The target is the contact-dependent growth inhibition system immunity protein from Nocardiopsis tropica.

Target sequence: MKSYNGKSQILPPPSETPYSHPAKTTRQSMETLEGNFNNLYRLFGSYLHQDWTIEGETLSKVFEQNNALHEICKGIKQEAKLLLEKGYDNQFLDDIFFGQWGAGYEPEADGLDDWHHVLREIVRYCERYTEVE

Starting antibody Fv, with heavy (HC) and light (LC) chains each numbered sequentially: VH: EVQLVQSGPELKKPGASVKVSCKASGYTFTKYNINWVRQAPGQGLEWMGWIRTSYGSTTYADDFKGRFVFSLDTSVSTAYLQISSLKAEDTAVYYCERRGHRINWGQGTLVTVSS VL: DIQVTQSPSSLSASVGDRVTITCITSTDLFTFLNWYQQKPGKVPKLLISGTSRLQPGVPSRFSGSGSGTDFTLTISSLQPEDVATYYCLQGLGPFRTFGQGTKVEIK

Backbone model:
Amino acid sequence: MKSYNGKSQILPPPSETPYSHPAKTTRQSMETLEGNFNNLYRLFGSYLHQDWTIEGETLSKVFEQNNALHEICKGIKQEAKLLLEKGYDNQFLDDIFFGQWGAGYEPEADGLDDWHHVLREIVRYCERYTEVE
Amino acid sequence: EVQLVQSGPELKKPGASVKVSCKASGYTFTKYNINWVRQAPGQGLEWMGWIRTSYGSTTYADDFKGRFVFSLDTSVSTAYLQISSLKAEDTAVYYCERRGHRINWGQGTLVTVSS
Amino acid sequence: DIQVTQSPSSLSASVGDRVTITCITSTDLFTFLNWYQQKPGKVPKLLISGTSRLQPGVPSRFSGSGSGTDFTLTISSLQPEDVATYYCLQGLGPFRTFGQGTKVEIK
């Protein structure tokens, strides 16, 4: 139905996105993320989705209870580290994870301060499952 | 025990408005999001969208942008669906659904729009 | 919106038969497709999440499989209490889409 000939992955944002924050709001940031973050997109869109607690009651349980995640943990870890290195502010990350990727998970679910804290925990959880060899 | 209790059936004329309520109990309301699902008589399920109960942020399916508005009153653990400028094709059962590790549905609210 | 095509729209089978219901999507969902059962006059019930994760209390004769754009719900041995309409739900990204439904009846 909808055409994406321009290769833009910036779909209509959730209702609250335009007023989230004036920080990095350029469409270039969205396009850059799409190319380098497929495994993280899968984590947020397929496991940390709007109904994410079906997958596990906490972020740790989501990783523990979903063996398919273990197979992509190396990629998730690398992408989370890269995203942390880029230094985006919290509101920009919320616009991506909630607004673009459809995440229902929130940092508050595990008592975490912000998305950077969540990303650091994701790296830590992935290390448990990528140390095989 | 988790319950979602919806307001009773509504009979409306075209052009009117309706507000369906969905009162939650048995859990911390702001920890689980609420979805709205429509089912017209004899038809399938139709996802309308959802509301983040922690922030009040909304997502609407394309067919439900405009006349359909989700809202909350967290002081009474209640989600609302308001439909304005009602049309005959809005006749349906409207469900609220709590998502989480346990999924709970409200009992549904029949809204009938007849000329 | 992601298009979801569910087939068949209805089927009739005997008790004990293997029943297969298919959903095909316009976009790669990875594994994020759920299956719901709605018995006549009842609210829908989640059977399977994440393509293949059977929900607590759901009989083991139900199973889900697939990935990408092709997904299947299987009832290995149809029982009288399985008469219902079954729906898939795609869940990738910020939107959801139900399939059109498959009405299952006993011959």

Nothing here was made or tested; all structures and binding effects are computed predictions.

## Trial 1: HC Arg52→His

HC Arg52→His likely makes the binder looser than the starting design, our first incumbent. The arginine, in CDR-H2, forms salt bridges with target Asp94 and Glu106 and lies against Phe98. With histidine, no reliable binding pose emerges. Being shorter and mostly uncharged, it probably cannot bridge those acids.

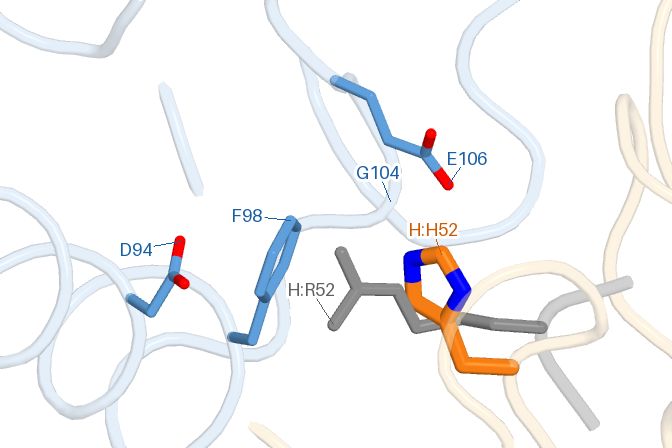
HC Arg52→His, with the old side chain gray, the new one orange, and target Asp94, Phe98, Gly104 and Glu106 blue. Throughout, dashed lines are the polar contacts of just the one model drawn; the text goes by what most predictions agree on, which may be fewer bonds.

## Trial 2: HC Tyr32→Thr

Our model suggests that HC Tyr32→Thr hinders recognition of the target. This CDR-H1 tyrosine rests against target Thr53, and the variant cannot be placed with confidence. In this pose, a short, branched side chain may be a poor substitute for the ring.

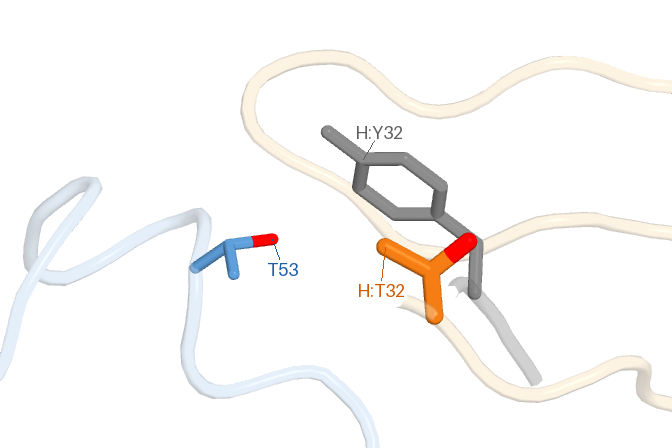
HC Tyr32→Thr beside target Thr53.

## Trial 3: LC Leu29→Ile

The predicted outcome of LC Leu29→Ile is a loss of binding. The leucine, in CDR-L1, only grazes target Ser46, yet its replacement leaves the pose uncertain. So slight a contact does not explain the loss.

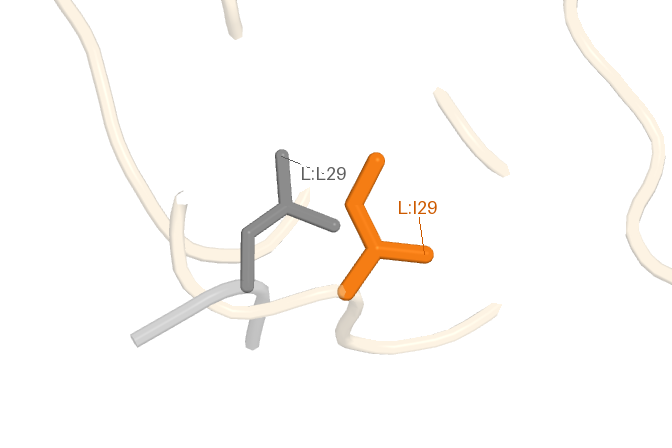
LC Leu29→Ile, with no target residue close enough to show.

## Trial 4: HC Ser57→Thr

HC Ser57→Thr likely makes the binder neither tighter nor looser, and the incumbent stays. The CDR-H2 serine touches target Phe98, whereas threonine finds no lasting partner. The pose shifts, and LC Phe32 leaves target Ser46, suggesting that neither contact is decisive here.

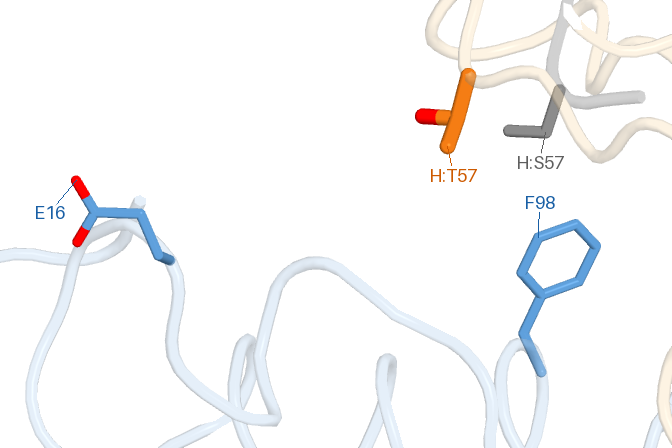
HC Ser57→Thr with target Glu16 and Phe98.

## Trial 5: HC Thr58→Ser and Arg99→Pro

Our model suggests that HC Thr58→Ser with HC Arg99→Pro enhances recognition, and both carry forward. In CDR-H3, proline gives up arginine's salt bridge to target Asp51 but nestles against Gln50 and Asp51. HC position 58 loses only a faint contact with target Glu16.

The binder resettles, bringing LC Ser49 against target Ile54 and HC Glu97 near the like-charged target Asp51, while HC Trp50 loses its hydrogen bond to target Gln50. Proline may stiffen the loop in a shape worth these costs, but the two changes cannot be judged separately.

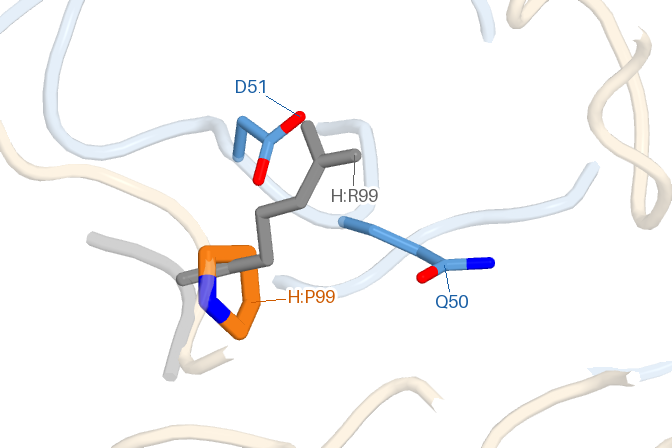
HC Arg99→Pro with target Gln50 and Asp51, the old binder overlaid on the new pose.

## Trial 6: HC Tyr55→Phe

The computed outcome of HC Tyr55→Phe is a large loss of binding. In the incumbent, this CDR-H2 tyrosine hydrogen-bonds to target Gln91. Phenylalanine keeps the ring, drops the hydroxyl and yields no dependable pose, so a wholly nonpolar side chain may be unwelcome here.

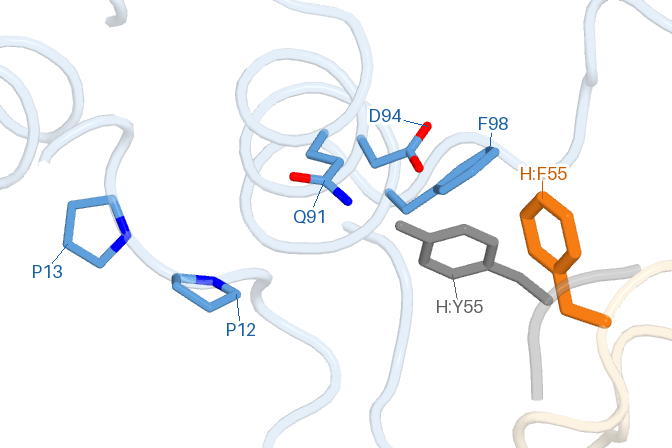
HC Tyr55→Phe near target Gln91, Asp94 and Phe98.

## Trial 7: HC Tyr32→Gln and Tyr55→Thr, LC Leu29→Ile

Together, HC Tyr32→Gln, HC Tyr55→Thr and LC Leu29→Ile are predicted to tighten binding, and all three join the incumbent. The glutamine only brushes target Trp52, Thr53 and Ala109. The other two make no stable contact, so the bond to target Gln91 proves dispensable.

The benefit may come from a shifted pose: HC Lys31 and Ser54 now meet target Glu108, and HC Pro99 gains a backbone hydrogen bond to target Thr53, although some LC packing goes. No single change earns the credit. Notice that LC Leu29→Ile was harmful alone in the starting design: context matters.

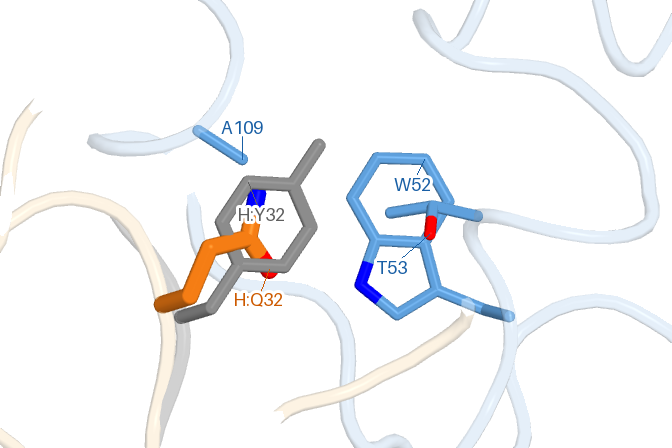
HC Tyr32→Gln with target Trp52, Thr53 and Ala109, the old binder overlaid on the new pose.

## Trial 8: HC Ser57→Asp, LC Ser49→Gly

Our model suggests that HC Ser57→Asp with LC Ser49→Gly hinders recognition. The aspartate reaches target Phe98 but brings a negative charge close to Asp94. In the LC framework, serine lies against target His49 and hydrogen-bonds to Glu55, while glycine merely skims Ile54. The pose moves, undoing the contacts gained in trial 7. Repulsion and the missing hydroxyl could both contribute.

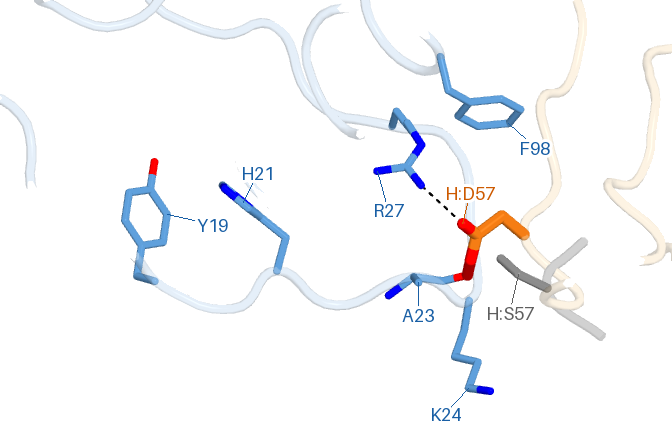
HC Ser57→Asp with target residues including Tyr19 and Phe98.

## Trial 9: LC Thr51→Ala

The predicted outcome of LC Thr51→Ala is a gain in binding, and the change is kept. Neither residue at this CDR-L2 position holds a contact with the target. Elsewhere, HC Asn33 gains a hydrogen bond to the backbone of target Gly104, LC Asn34 gains one to target His49, and LC Tyr36 settles against target Asp51. The effect appears indirect; perhaps the smaller side chain lets its neighbors seat better.

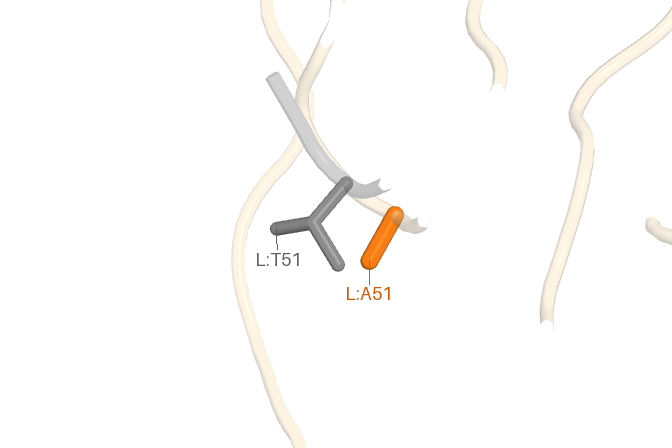
LC Thr51→Ala, with no target residue near enough to draw.

## Trial 10: HC Lys31→Tyr and Ser54→Arg, LC Phe30→Gly

Combining HC Lys31→Tyr, HC Ser54→Arg and LC Phe30→Gly is expected to make a far looser binder than the incumbent. Locally, the HC looks improved: tyrosine keeps lysine's contacts with target Glu108 and Ala109 and adds a hydrogen bond, while arginine replaces serine's hydrogen bond to target Glu106 with salt bridges to Asp94, Glu106 and Glu108.

However, glycine removes the ring that rested on target Tyr41, and the shifted pose breaks hydrogen bonds to target Gly104 and Gln50. These losses may outweigh the new salt bridges.

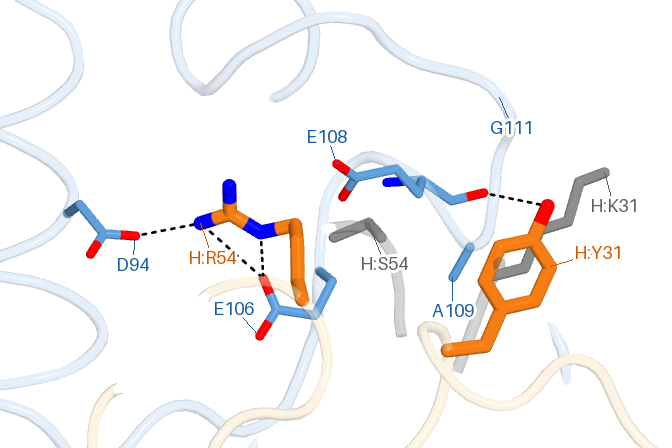
HC Ser54→Arg and Lys31→Tyr with target Asp94, Glu106, Glu108 and Ala109.

## Trial 11: LC Thr27→Asn and Ser49→Pro

Our model suggests that LC Thr27→Asn with LC Ser49→Pro greatly hinders recognition. LC position 27 has no lasting target contact either way. Proline, lacking a hydroxyl, trades serine's hold on target His49 and Glu55 for contact with Ile54. As the binder moves, HC Asn33 and Asn35 lose their hydrogen bonds to target Gly104 and Gln50. Proline is the likelier cause, though it is not tried alone.

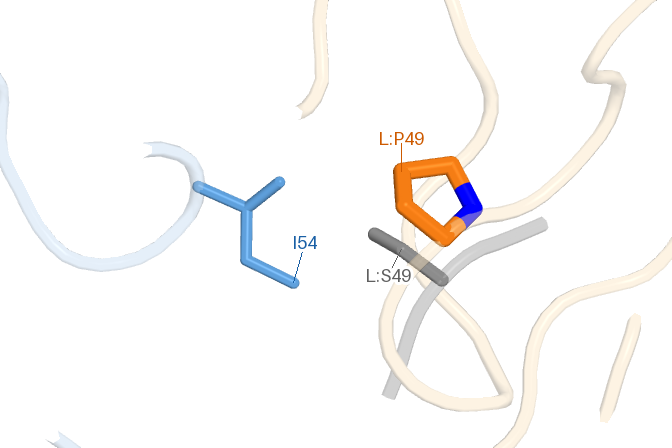
LC Ser49→Pro beside target Ile54, the old binder overlaid on the new pose.

## Trial 12: HC Ser54→Arg, LC Gly91→Ile

The modelled outcome of HC Ser54→Arg with LC Gly91→Ile is a large loss of binding. Arginine again pairs with target Asp94, Glu106 and Glu108. In CDR-L3, glycine lightly touches target Trp101 and Gly102, whereas isoleucine presses on His49. The pose shifts, again costing hydrogen bonds to target Gly104 and Gln50. Added bulk at either position could be displacing the binder.

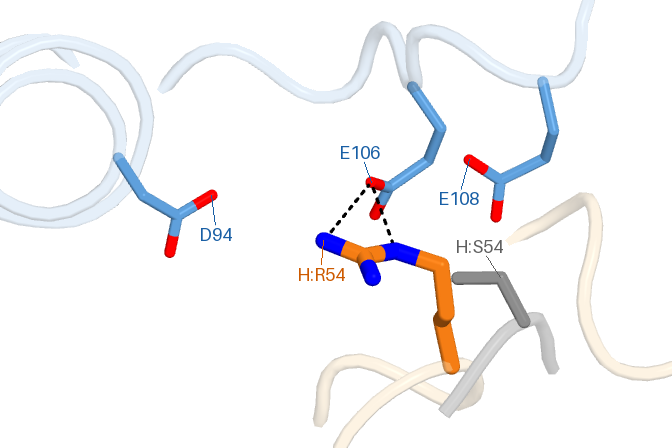
HC Ser54→Arg with target Asp94, Glu106 and Glu108.

## Trial 13: HC Lys31→Leu, LC Arg53→His and Gln55→Trp

HC Lys31→Leu, LC Arg53→His and LC Gln55→Trp together are predicted to make binding much looser. In the incumbent, the lysine lies against target Glu108 and Ala109. In CDR-L2, the arginine forms a salt bridge with target Glu55, and the glutamine hydrogen-bonds to that same acid. The variant has no trustworthy pose, plausibly because an acidic surface loses its charged and polar partners.

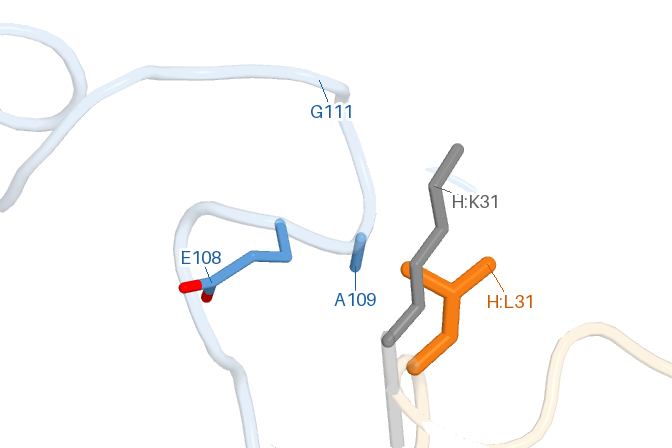
HC Lys31→Leu with target Glu108, Ala109 and Gly111.

## Trial 14: HC Ser54→Asn, LC Asp28→Leu and Gly91→Ala

Our model suggests that combining HC Ser54→Asn, LC Asp28→Leu and LC Gly91→Ala severely hinders recognition. The serine hydrogen-bonds to target Glu106, the glycine skims Trp101 and Gly102, and the aspartate has no regular target partner. With the new pose unresolved, contacts cannot identify the cause, but the same two small residues grow as in trial 12.

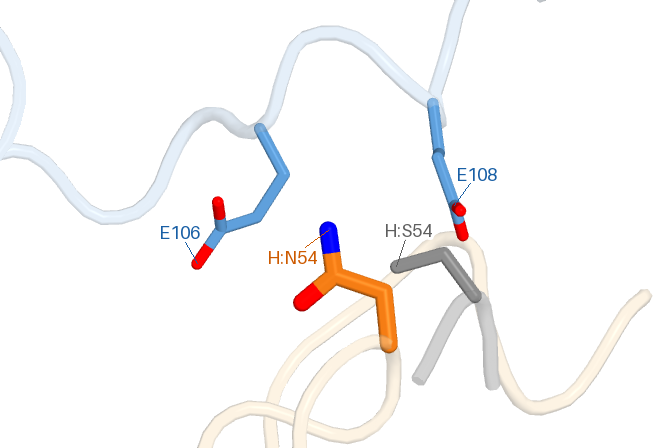
HC Ser54→Asn with target Glu106 and Glu108.

## Trial 15: LC Phe30→Leu

The predicted outcome of LC Phe30→Leu is a steep loss of binding. Both side chains contact target Tyr41 from CDR-L1, but with leucine, LC Leu92 parts from target Trp101. Hydrophobicity alone seems insufficient: the flat aromatic ring may fit this patch better and support neighboring packing.

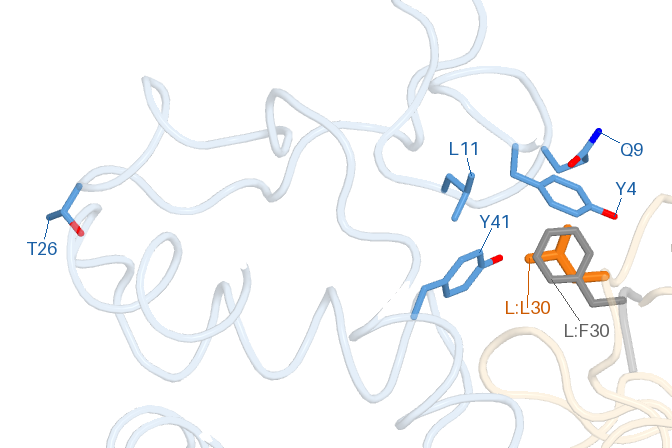
LC Phe30→Leu among target Tyr4, Gln9, Leu11, Thr26 and Tyr41.

## Trial 16: LC Asp28→Trp and Phe32→Gln

LC Asp28→Trp with LC Phe32→Gln is expected to leave the binder far looser than the incumbent. Neither residue at LC position 28 engages the target steadily. The phenylalanine covers target Tyr41, Gly45 and Ser46; glutamine keeps only Ser46 of these and hydrogen-bonds to His49. The pose shifts, pulling HC Lys31 and Asn33 from their partners. A new polar bond probably cannot repay the lost aromatic packing, although the tryptophan may also contribute.

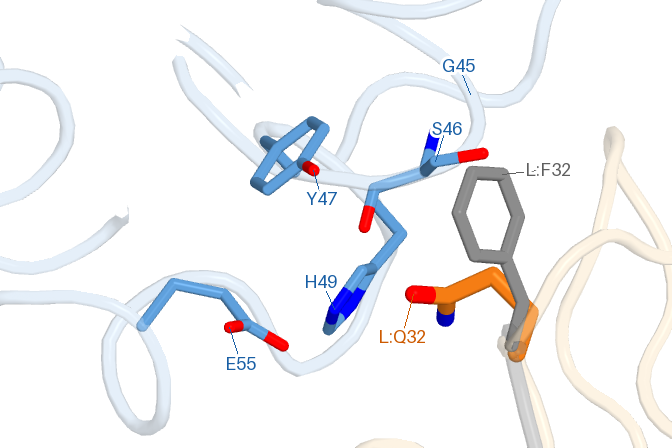
LC Phe32→Gln with target Gly45, Ser46 and His49, the old binder overlaid on the new pose.

## What the target wants

The best design is the incumbent from trial 9, predicted to bind far better than the start through a confidently modelled interface. It carries HC Tyr32→Gln, Tyr55→Thr, Thr58→Ser and Arg99→Pro, plus LC Leu29→Ile and Thr51→Ala.

Final sequence: VH: EVQLVQSGPELKKPGASVKVSCKASGYTFTKQNINWVRQAPGQGLEWMGWIRTSTGSSTYADDFKGRFVFSLDTSVSTAYLQISSLKAEDTAVYYCERPGHRINWGQGTLVTVSS VL: DIQVTQSPSSLSASVGDRVTITCITSTDIFTFLNWYQQKPGKVPKLLISGASRLQPGVPSRFSGSGSGTDFTLTISSLQPEDVATYYCLQGLGPFRTFGQGTKVEIK

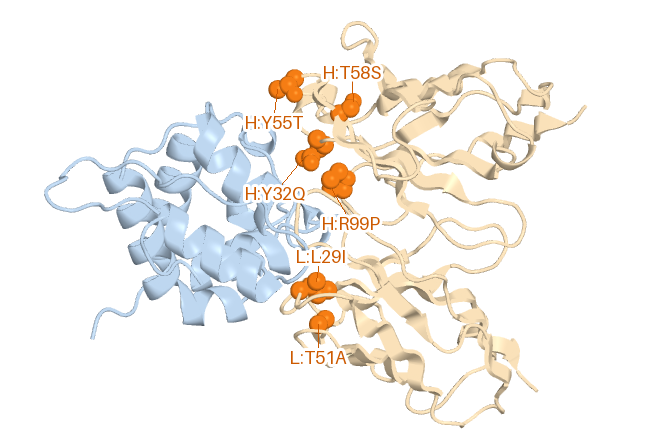
The final complex, with the target pale blue, the binder pale orange, and side chains that differ from the start as orange spheres.

The predictions favor positive or hydrogen-bonding partners for the target's acids: HC Arg52 for Asp94 and Glu106, HC Ser54 and Lys31 around Glu106 and Glu108, and LC Ser49, Arg53 and Gln55 for Glu55. Around target Tyr41, they favor aromatic rings at LC Phe30 and probably Phe32, with hydrophobic LC Leu92 alongside.

In the favored pose, HC Pro99 and Gly100 fit against target Asp51 to Thr53. HC Asn35, HC Glu97 and LC Arg96 hydrogen-bond to target Gln50, LC Asn34 to target His49, and HC Asn33 to target Gly104. The small LC Ala51 seems to help indirectly.

The predictions argue against histidine at HC 52, phenylalanine at HC 55 and removing the ring at LC 30. More tentatively, since these changes come only in combinations, they disfavor an acid at HC 57, replacing LC Ser49, and enlarging HC Ser54 or LC Gly91, even where new salt bridges are on offer.